Interviewer: The target is a DUF3263 domain-containing protein from Nocardia: MNYDSSWVRSSMSQLGFLQSARSIDAELGPLIDFAIRWAPFGGADCGDLLISFGVGRRSFVEMVHAGLRPRRTDNQQVRWLKRRLLDALASAWHVDTAASPGSVR

The starting binder is an antibody Fv: VH: QVQLVQSGAEVKKPGSSVKVSCKASGYTPSKPIISWVRQAPGQGLEWMGRIGLLQSNTNYAQKFQGRVTITADKSTSTAYMELSSLRSEDTAVYYCARIVLLTDHGFALLYWGQGTTVTVSS VL: QSVLTQPPSASGTPGQRVTISCSGSSSNIGAHGANWYQQLPGTAPKLLIYDNNKRPRGVPDRFSGSKSGTSASLAISGLQSEDEADYYCAAWDDSLEVWVFGGGIKLTVL

Folding the sequences together gives this model.
């Protein structure tokens, strides 16, 4: 997966759609935006996260993932976009899923 | 140029609570992301906790879990630390401090308040 | 007890070079390096060194720092009487997601 400027523009548009559909908690939008913008760089360093949000990298990733979790009221398009963004951001930020009990590879 | 100004000294009885304020001023940031550090007489620095962007993401040292509450008021650029169920061992100077990114990878608690002396005695 | 380990005291004579050590782990000093603070009596800590070996503006170049693996060192060359203070190492810890400090070391200038 190439996390280039084209991917960023597309992903930002998808975030905009999810926000206009009111499917993302408003306070988590800035965190997901930041995560998308830093995806081409493999995520942000701890210092940038502490300055911008006051949180460490693990907590930041958890908050972004929580913000993209499907809601029961989401339609199929919204659920698909959230999954796509969640998977792409997990890959770009090199998130280790080994902490999840169901994540056996 | 950032300055952190803390509230004045307090004398408290055991079992009571104290709430210390820390106001950012100068060419100040809009986000009061503040850590709290205390120092008992003759002892070292002890990190207590910090507030993040969201109140739900506040992190406390395990020693203070359940007794400390760190909050912020964005409109006044002021952070607060409240410590409850005070004991004589809580007698200390309480500092607020703010993280700064000094280089791409260099970050530190650079700005410190002047400290607030809290004395717990009967 | 401190997450970072420092000896409790050190001493030197004026003009000497003194080295102060700090021991951490892969989740703190190993991951993010170390910062160093000087604390004079009755004052807030002052940042001397950040990112292992960098000095903020206004800190003399006789203060220097280094890192080896998960350990850090502060060196003070040309020791002066005003260097008599407490010195703390500090680091961000990824595992605990907190700032961790050494227990502090009292430097006496004889």
């Amino acid at each position: 997966m190439n996390y280039d400027s084209s991917w960023v523009r597309s992903s930002m548009s998808q975030l905009g759609f999810l926000q206009s559909a009111r499917s993302i908690d408003a306070e988590l939008g800035p965190l997901i935006d930041f995560a998308i913008r830093w995806a081409p760089f493999g995520g942000a360093d701890c210092g940038d996260l502490l300055i911008s949000f006051g949180v460490g990298r693990r907590s930041f990733v958890e908050m972004v993932h929580a913000g993209l979790r499907p809601r029961r009221t989401d339609n199929q398009q919204v659920r698909w976009l959230k999954r796509r963004l969640l998977d792409a951001l997990a890959s770009a930020w090199h998130v280790d899923t080994a902490a999840s009990p169901g994540s056996v590879r | 140029q950032v300055q952190l100004v803390q509230s004045g000294a307090e004398v408290k009885k055991p079992g009571s609570s104290v709430k210390v304020s820390c106001k950012a001023s100068g060419y100040t940031p809009s986000k009061p992301i503040i850590s709290w550090v205390r120092q008992a007489p003759g002892q070292g620095l002890e990190w207590m906790g910090r507030i993040g962007l969201l109140q739900s993401n506040t992190n406390y040292a395990q020693k203070f879990q359940g007794r400390v509450t760190i909050t912020a008021d964005k409109s006044t650029s002021t952070a607060y630390m409240e410590l409850s169920s005070l004991r004589s061992e809580d007698t200390a100077v309480y500092y607020c401090a703010r993280i700064v990114l000094l280089t791409d990878h260099g970050f530190a608690l650079l700005y410190w308040g002047q400290g607030t002396t809290v004395t717990v005695s009967s | 007890q401190s997450v970072l380990t420092q000896p409790p005291s050190a001493s030197g004579t004026p003009g000497q070079r003194v080295t102060i050590s700090c021991s951490g782990s892969s989740s703190n000093i190993g991951a993010h390096g170390a910062n160093w603070y000087q604390q004079l009596p009755g004052t807030a800590p002052k940042l001397l060194i950040y990112d292992n070996n960098k000095r903020p503006r206004g800190v003399p170049d006789r203060f220097s720092g280094s890192k080896s693996g998960t350990s850090a060192s502060l060196a003070i060359s040309g020791l002066q009487s005003e260097d008599e203070a407490d010195y703390y190492c500090a680091a961000w810890d990824d595992s605990l997601e907190v700032w961790v400090f050494g227990g502090g070391i009292k430097l006496t200038v004889l």

Where do they meet?

Designer: Mainly along target residues C46 to S59, where helical L50, I51 and F53 offer a hydrophobic surface and the following loop offers backbone hydrogen bonds. Binder residues carry VH or VL here, target residues have no prefix, and each chain is numbered sequentially. Every structure and every effect on binding is a computational estimate, not a measurement.

Interviewer: Is binding preserved in the VH P32S candidate?

Designer: VH P32, in CDR-H1, has no steady target contact. Predicted binding is preserved and improved, so this becomes the parent, the design that further mutations build on. Serine makes no steady contact either, while VH L53 loses F53 and VH L54 loses E27. The contacts don't explain the gain.

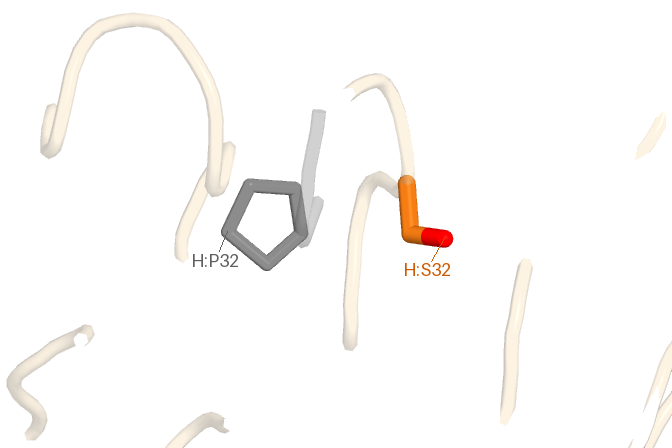
VH P32S, with the old side chain gray and the new orange; target residues, blue in other close-ups, are too distant to appear. Throughout, dashed lines are the polar contacts of just the one model drawn; the discussion ignores those that don't recur across predictions.

Interviewer: How does VH Q55N affect the favourability of binding?

Designer: VH Q55, in CDR-H2, grazes P30 and F53. Computed favourability drops sharply, and the parent stays. The candidate has no reliable pose, so I can only suggest that a shorter amide suits these nonpolar neighbours poorly.

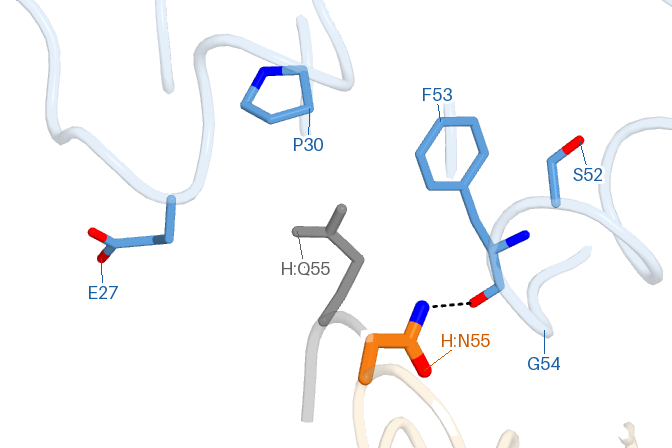
VH Q55N beside target E27, P30 and F53.

Interviewer: How does VL E97Y alter the interaction?

Designer: VL E97, in CDR-L3, hydrogen-bonds to S59 and to the backbone of R58 and S59. The predicted interaction is greatly diminished. No trustworthy pose emerges, but a bulky phenol probably cannot replace a carboxylate that accepts several hydrogen bonds.

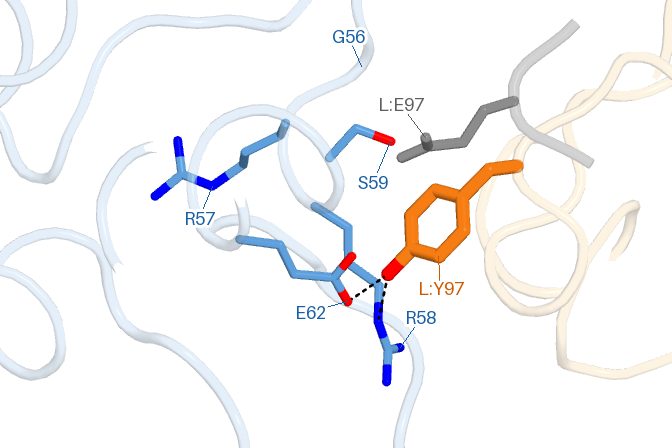
VL E97Y beside target G56, R58 and S59.

Interviewer: Is the binder improved by VH K31W?

Designer: VH K31, in CDR-H1, only brushes I51. It appears not; predicted binding is far worse. The candidate cannot be placed confidently, and losing so light a contact doesn't account for the drop.

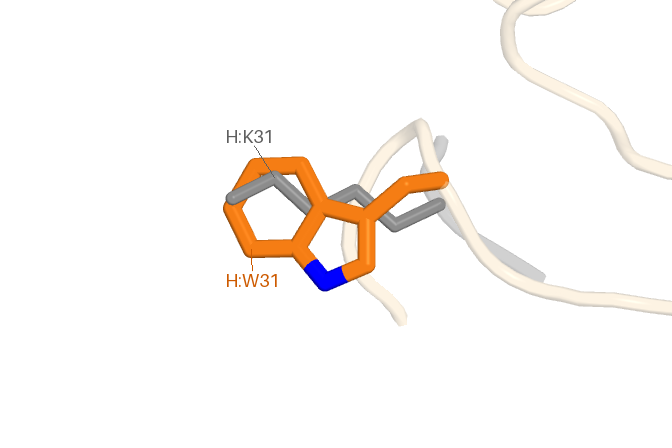
VH K31W overlaid on the parent's pose, with no target residue near enough to draw.

Interviewer: Suppose VH I99Y goes in. What happens to binding?

Designer: VH I99, in CDR-H3, rests against L50 and I51. Modelled binding decreases steeply. The new geometry is uncertain, though tyrosine may be too large for a space that suits a branched aliphatic side chain.

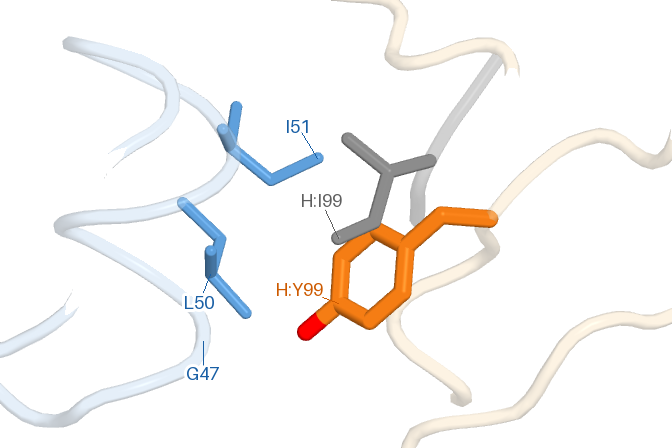
VH I99Y beside target G47, L50 and I51.

Interviewer: Does binding survive VL S95I+E97D?

Designer: In CDR-L3, VL S95 lightly touches R58, while VL E97 makes those hydrogen bonds to R58 and S59. Predicted binding is much reduced, with no dependable pose, so neither mutation is kept. Aspartate's shorter reach could matter, but the two effects can't be separated.

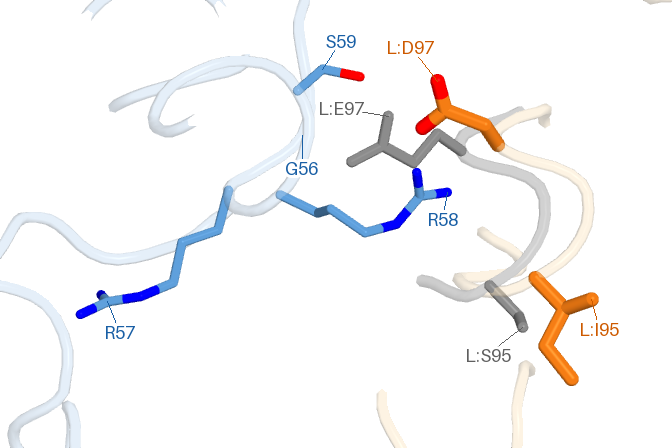
VL S95I+E97D overlaid on the parent's pose, near target G56 to S59.

Interviewer: What does VH Q55I do to the favourability of binding?

Designer: The parent still has glutamine there, skimming P30 and F53. Computed favourability goes up, making this the new parent. Isoleucine lightly contacts E27, L31, F53 and M63, and VH N57 settles against M63. This largely hydrophobic patch seems to prefer a nonpolar side chain to either amide.

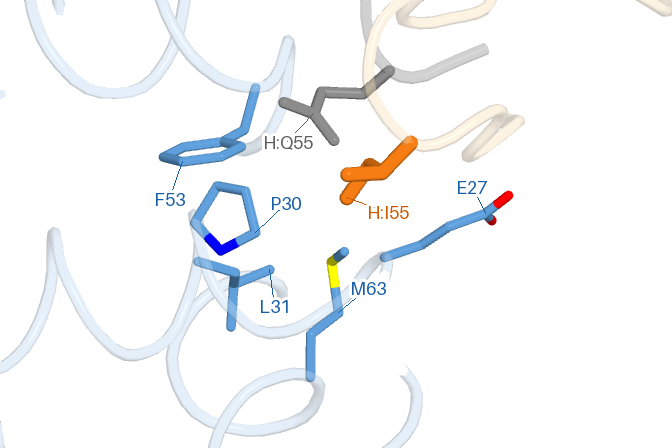
VH Q55I among target E27, P30, L31, F53 and M63.

Interviewer: How does VH L54V change the interaction?

Designer: VH L54, in CDR-H2, just reaches P30. The predicted interaction is essentially unaltered, and leucine stays. Valine has no steady contact; VH R50 gains V55 while VH N57 loses M63. Leucine's faint contact probably contributes little in this parent.

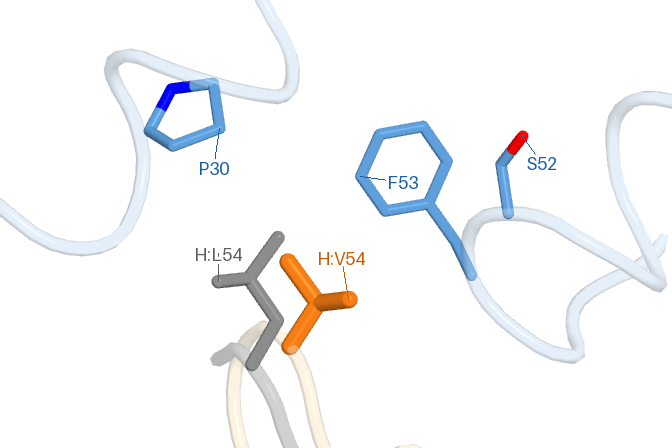
VH L54V near target P30, S52 and F53.

Interviewer: Does VH I33V make a better binder?

Designer: VH I33, in CDR-H1, lies against I51, F53 and G54. It appears so, by a large predicted margin, and this becomes the parent. Valine keeps those partners, while VH L54 now presses on P30 and F53, and VH I55 on P30. Removing one carbon may let CDR-H2 sit closer without sacrificing hydrophobic contact.

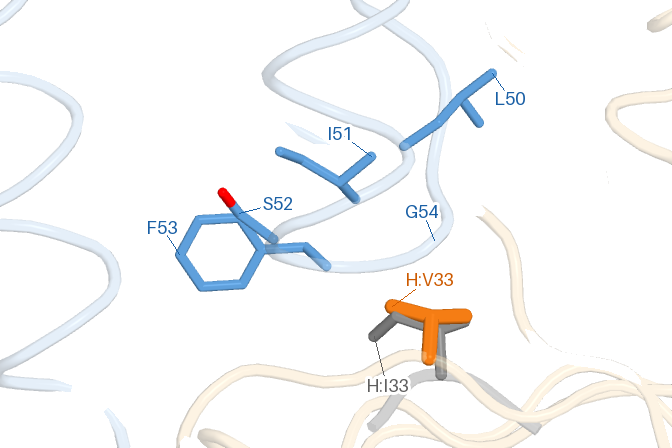
VH I33V beside target I51, F53 and G54.

Interviewer: What happens if VH V33Q is introduced?

Designer: That valine contacts I51, F53 and G54. Expected binding decreases greatly, so valine stays. Glutamine retains only G54, and VH I55 loses L31, although VH R50 gains a hydrogen bond to the F53 backbone. A longer, polar side chain probably fits badly where compact hydrocarbon fits well.

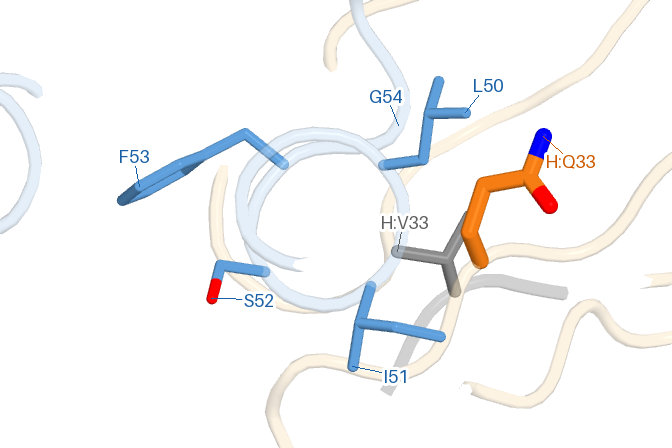
VH V33Q beside target I51, F53 and G54.

Interviewer: Is binding preserved with VH N57D + VL E97D?

Designer: VH N57, in CDR-H2, hydrogen-bonds to the F53 backbone and touches M63. In this parent, VL E97 forms a salt bridge with R58 and hydrogen-bonds to S59 and the G56 and S59 backbone. No, predicted binding is greatly reduced. VH D57 keeps M63 but loses its hydrogen bond, VL D97 loses the salt bridge and the S59 backbone bond, and VH I55 loses F53. Aspartate lacks asparagine's donor group and glutamate's reach, so either mutation could be responsible.

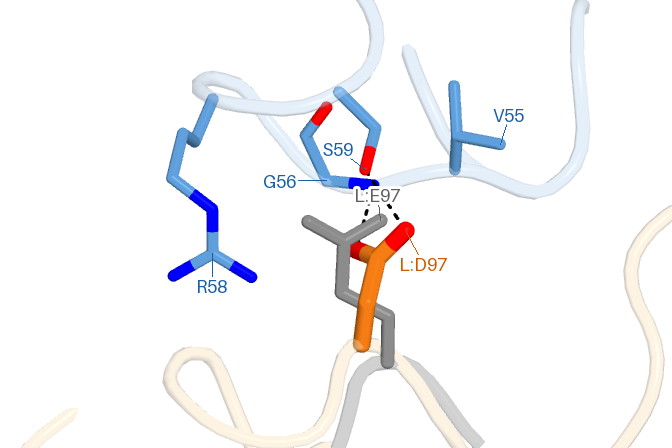
VL E97D near target G56, R58 and S59.

Interviewer: How does favourability respond to VH H105Y?

Designer: VH H105, in CDR-H3, makes glancing contact with D45. Computed favourability is about the same, and the parent stands. Tyrosine touches D45 just as lightly, and VL E97 loses its S59 backbone bond. The position seems peripheral enough to accept either ring.

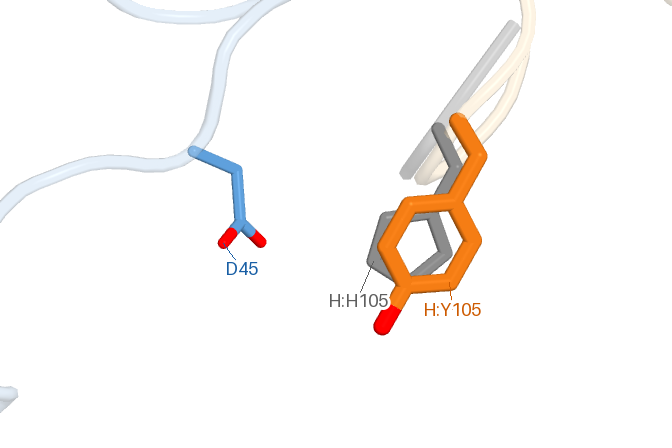
VH H105Y beside target D45.

Interviewer: What is the effect of VH G52A on the interaction?

Designer: VH G52, in CDR-H2, scarcely meets F53. The modelled interaction is diminished, so glycine stays. Alanine packs against F53 and VH H105 gains a hydrogen bond to D45, but VH N57 loses both M63 and its bond to the F53 backbone. The added methyl may nudge the loop out of position.

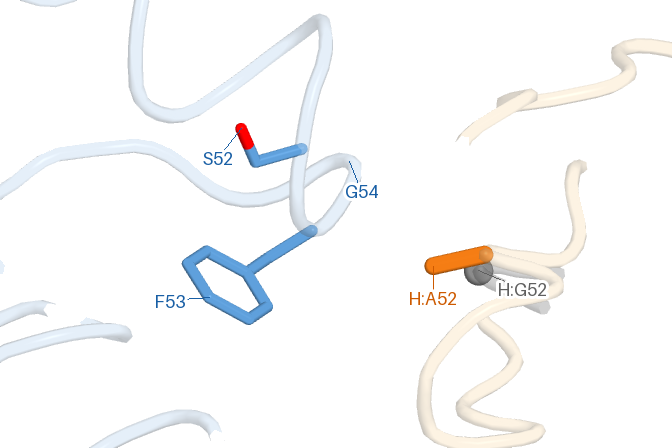
VH G52A beside target S52, F53 and G54.

Interviewer: Is VH F107L an improvement?

Designer: VH F107, in CDR-H3, covers C46, G47 and L50. It appears not; predicted binding worsens greatly. Leucine keeps G47 and L50 but misses C46, and VL E97 loses its S59 backbone bond. The broad ring probably spans this stretch of helix better.

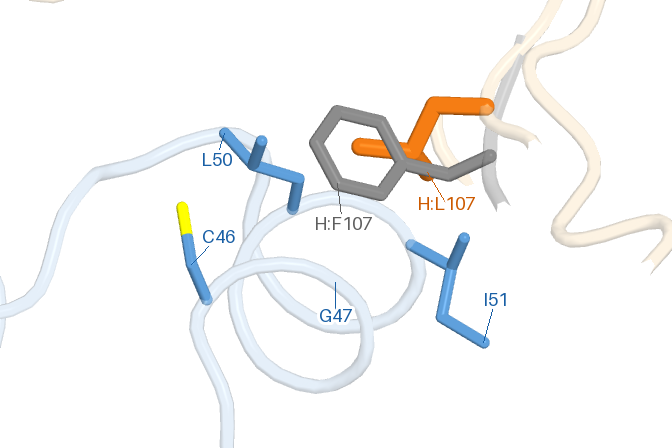
VH F107L beside target C46, G47, L50 and I51.

Interviewer: With VH P29F + VL H32Y, what happens to binding?

Designer: VH P29, in CDR-H1, has no steady contact, and VL H32, in CDR-L1, leans on C46. Predicted binding increases, and both mutations are kept. VH F29 also lacks steady contact, and VL Y32 still meets C46. Elsewhere, VH V33 and VH L54 gain S52 and VH I55 gains L28, while VL E97 loses its S59 backbone bond. The loops may settle differently, but neither mutation can be credited alone.

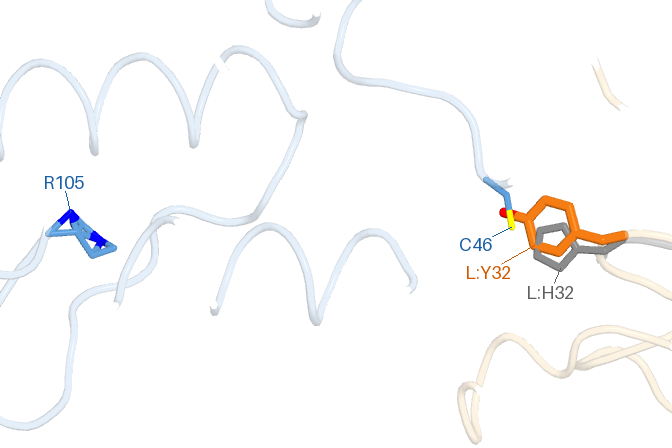
VL H32Y near target C46 and R105.

Interviewer: Which candidate ranks highest overall?

Designer: The one carrying VH P29F+P32S+I33V+Q55I and VL H32Y: VH: QVQLVQSGAEVKKPGSSVKVSCKASGYTFSKSVISWVRQAPGQGLEWMGRIGLLISNTNYAQKFQGRVTITADKSTSTAYMELSSLRSEDTAVYYCARIVLLTDHGFALLYWGQGTTVTVSS VL: QSVLTQPPSASGTPGQRVTISCSGSSSNIGAYGANWYQQLPGTAPKLLIYDNNKRPRGVPDRFSGSKSGTSASLAISGLQSEDEADYYCAAWDDSLEVWVFGGGIKLTVL

Its predicted binding is far better than the starting design's, and its interface is modelled with confidence.

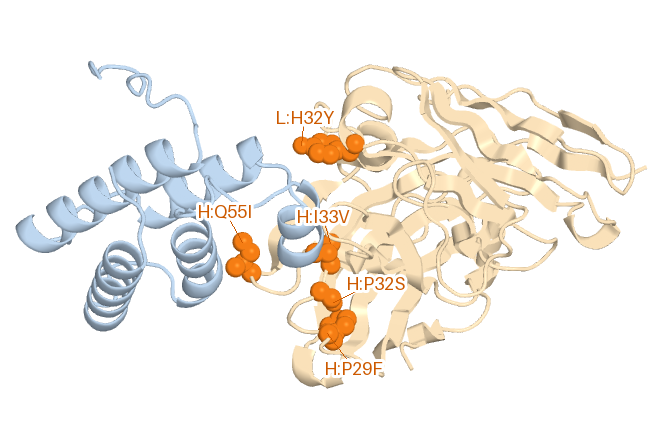
The final complex, with the target pale blue, the binder pale orange and side chains that differ from the start as orange spheres.

Interviewer: So what does this target want from a binder?

Designer: The predictions favour closely fitted hydrophobic side chains: compact valine at VH 33 against I51 to G54, isoleucine at VH 55 against L28, L31 and F53, isoleucine at VH 99 on L50 and I51, and phenylalanine at VH 107 across C46, G47 and L50. VH L101 and VL W92 add to this packing, though neither is varied.

Around that core, they favour polar partners for the target's backbone: VH N57 for F53, the unvaried VH R50 for G54, and VL E97 for G56, with a further bond to S59. They disfavour amides at VH 33 and VH 55, added bulk at VH 52 and VH 99, tryptophan at VH 31, leucine at VH 107, and tyrosine at VL 97. Aspartate at VH 57 or VL 97 also looks unfavourable, although that evidence comes only from paired mutations.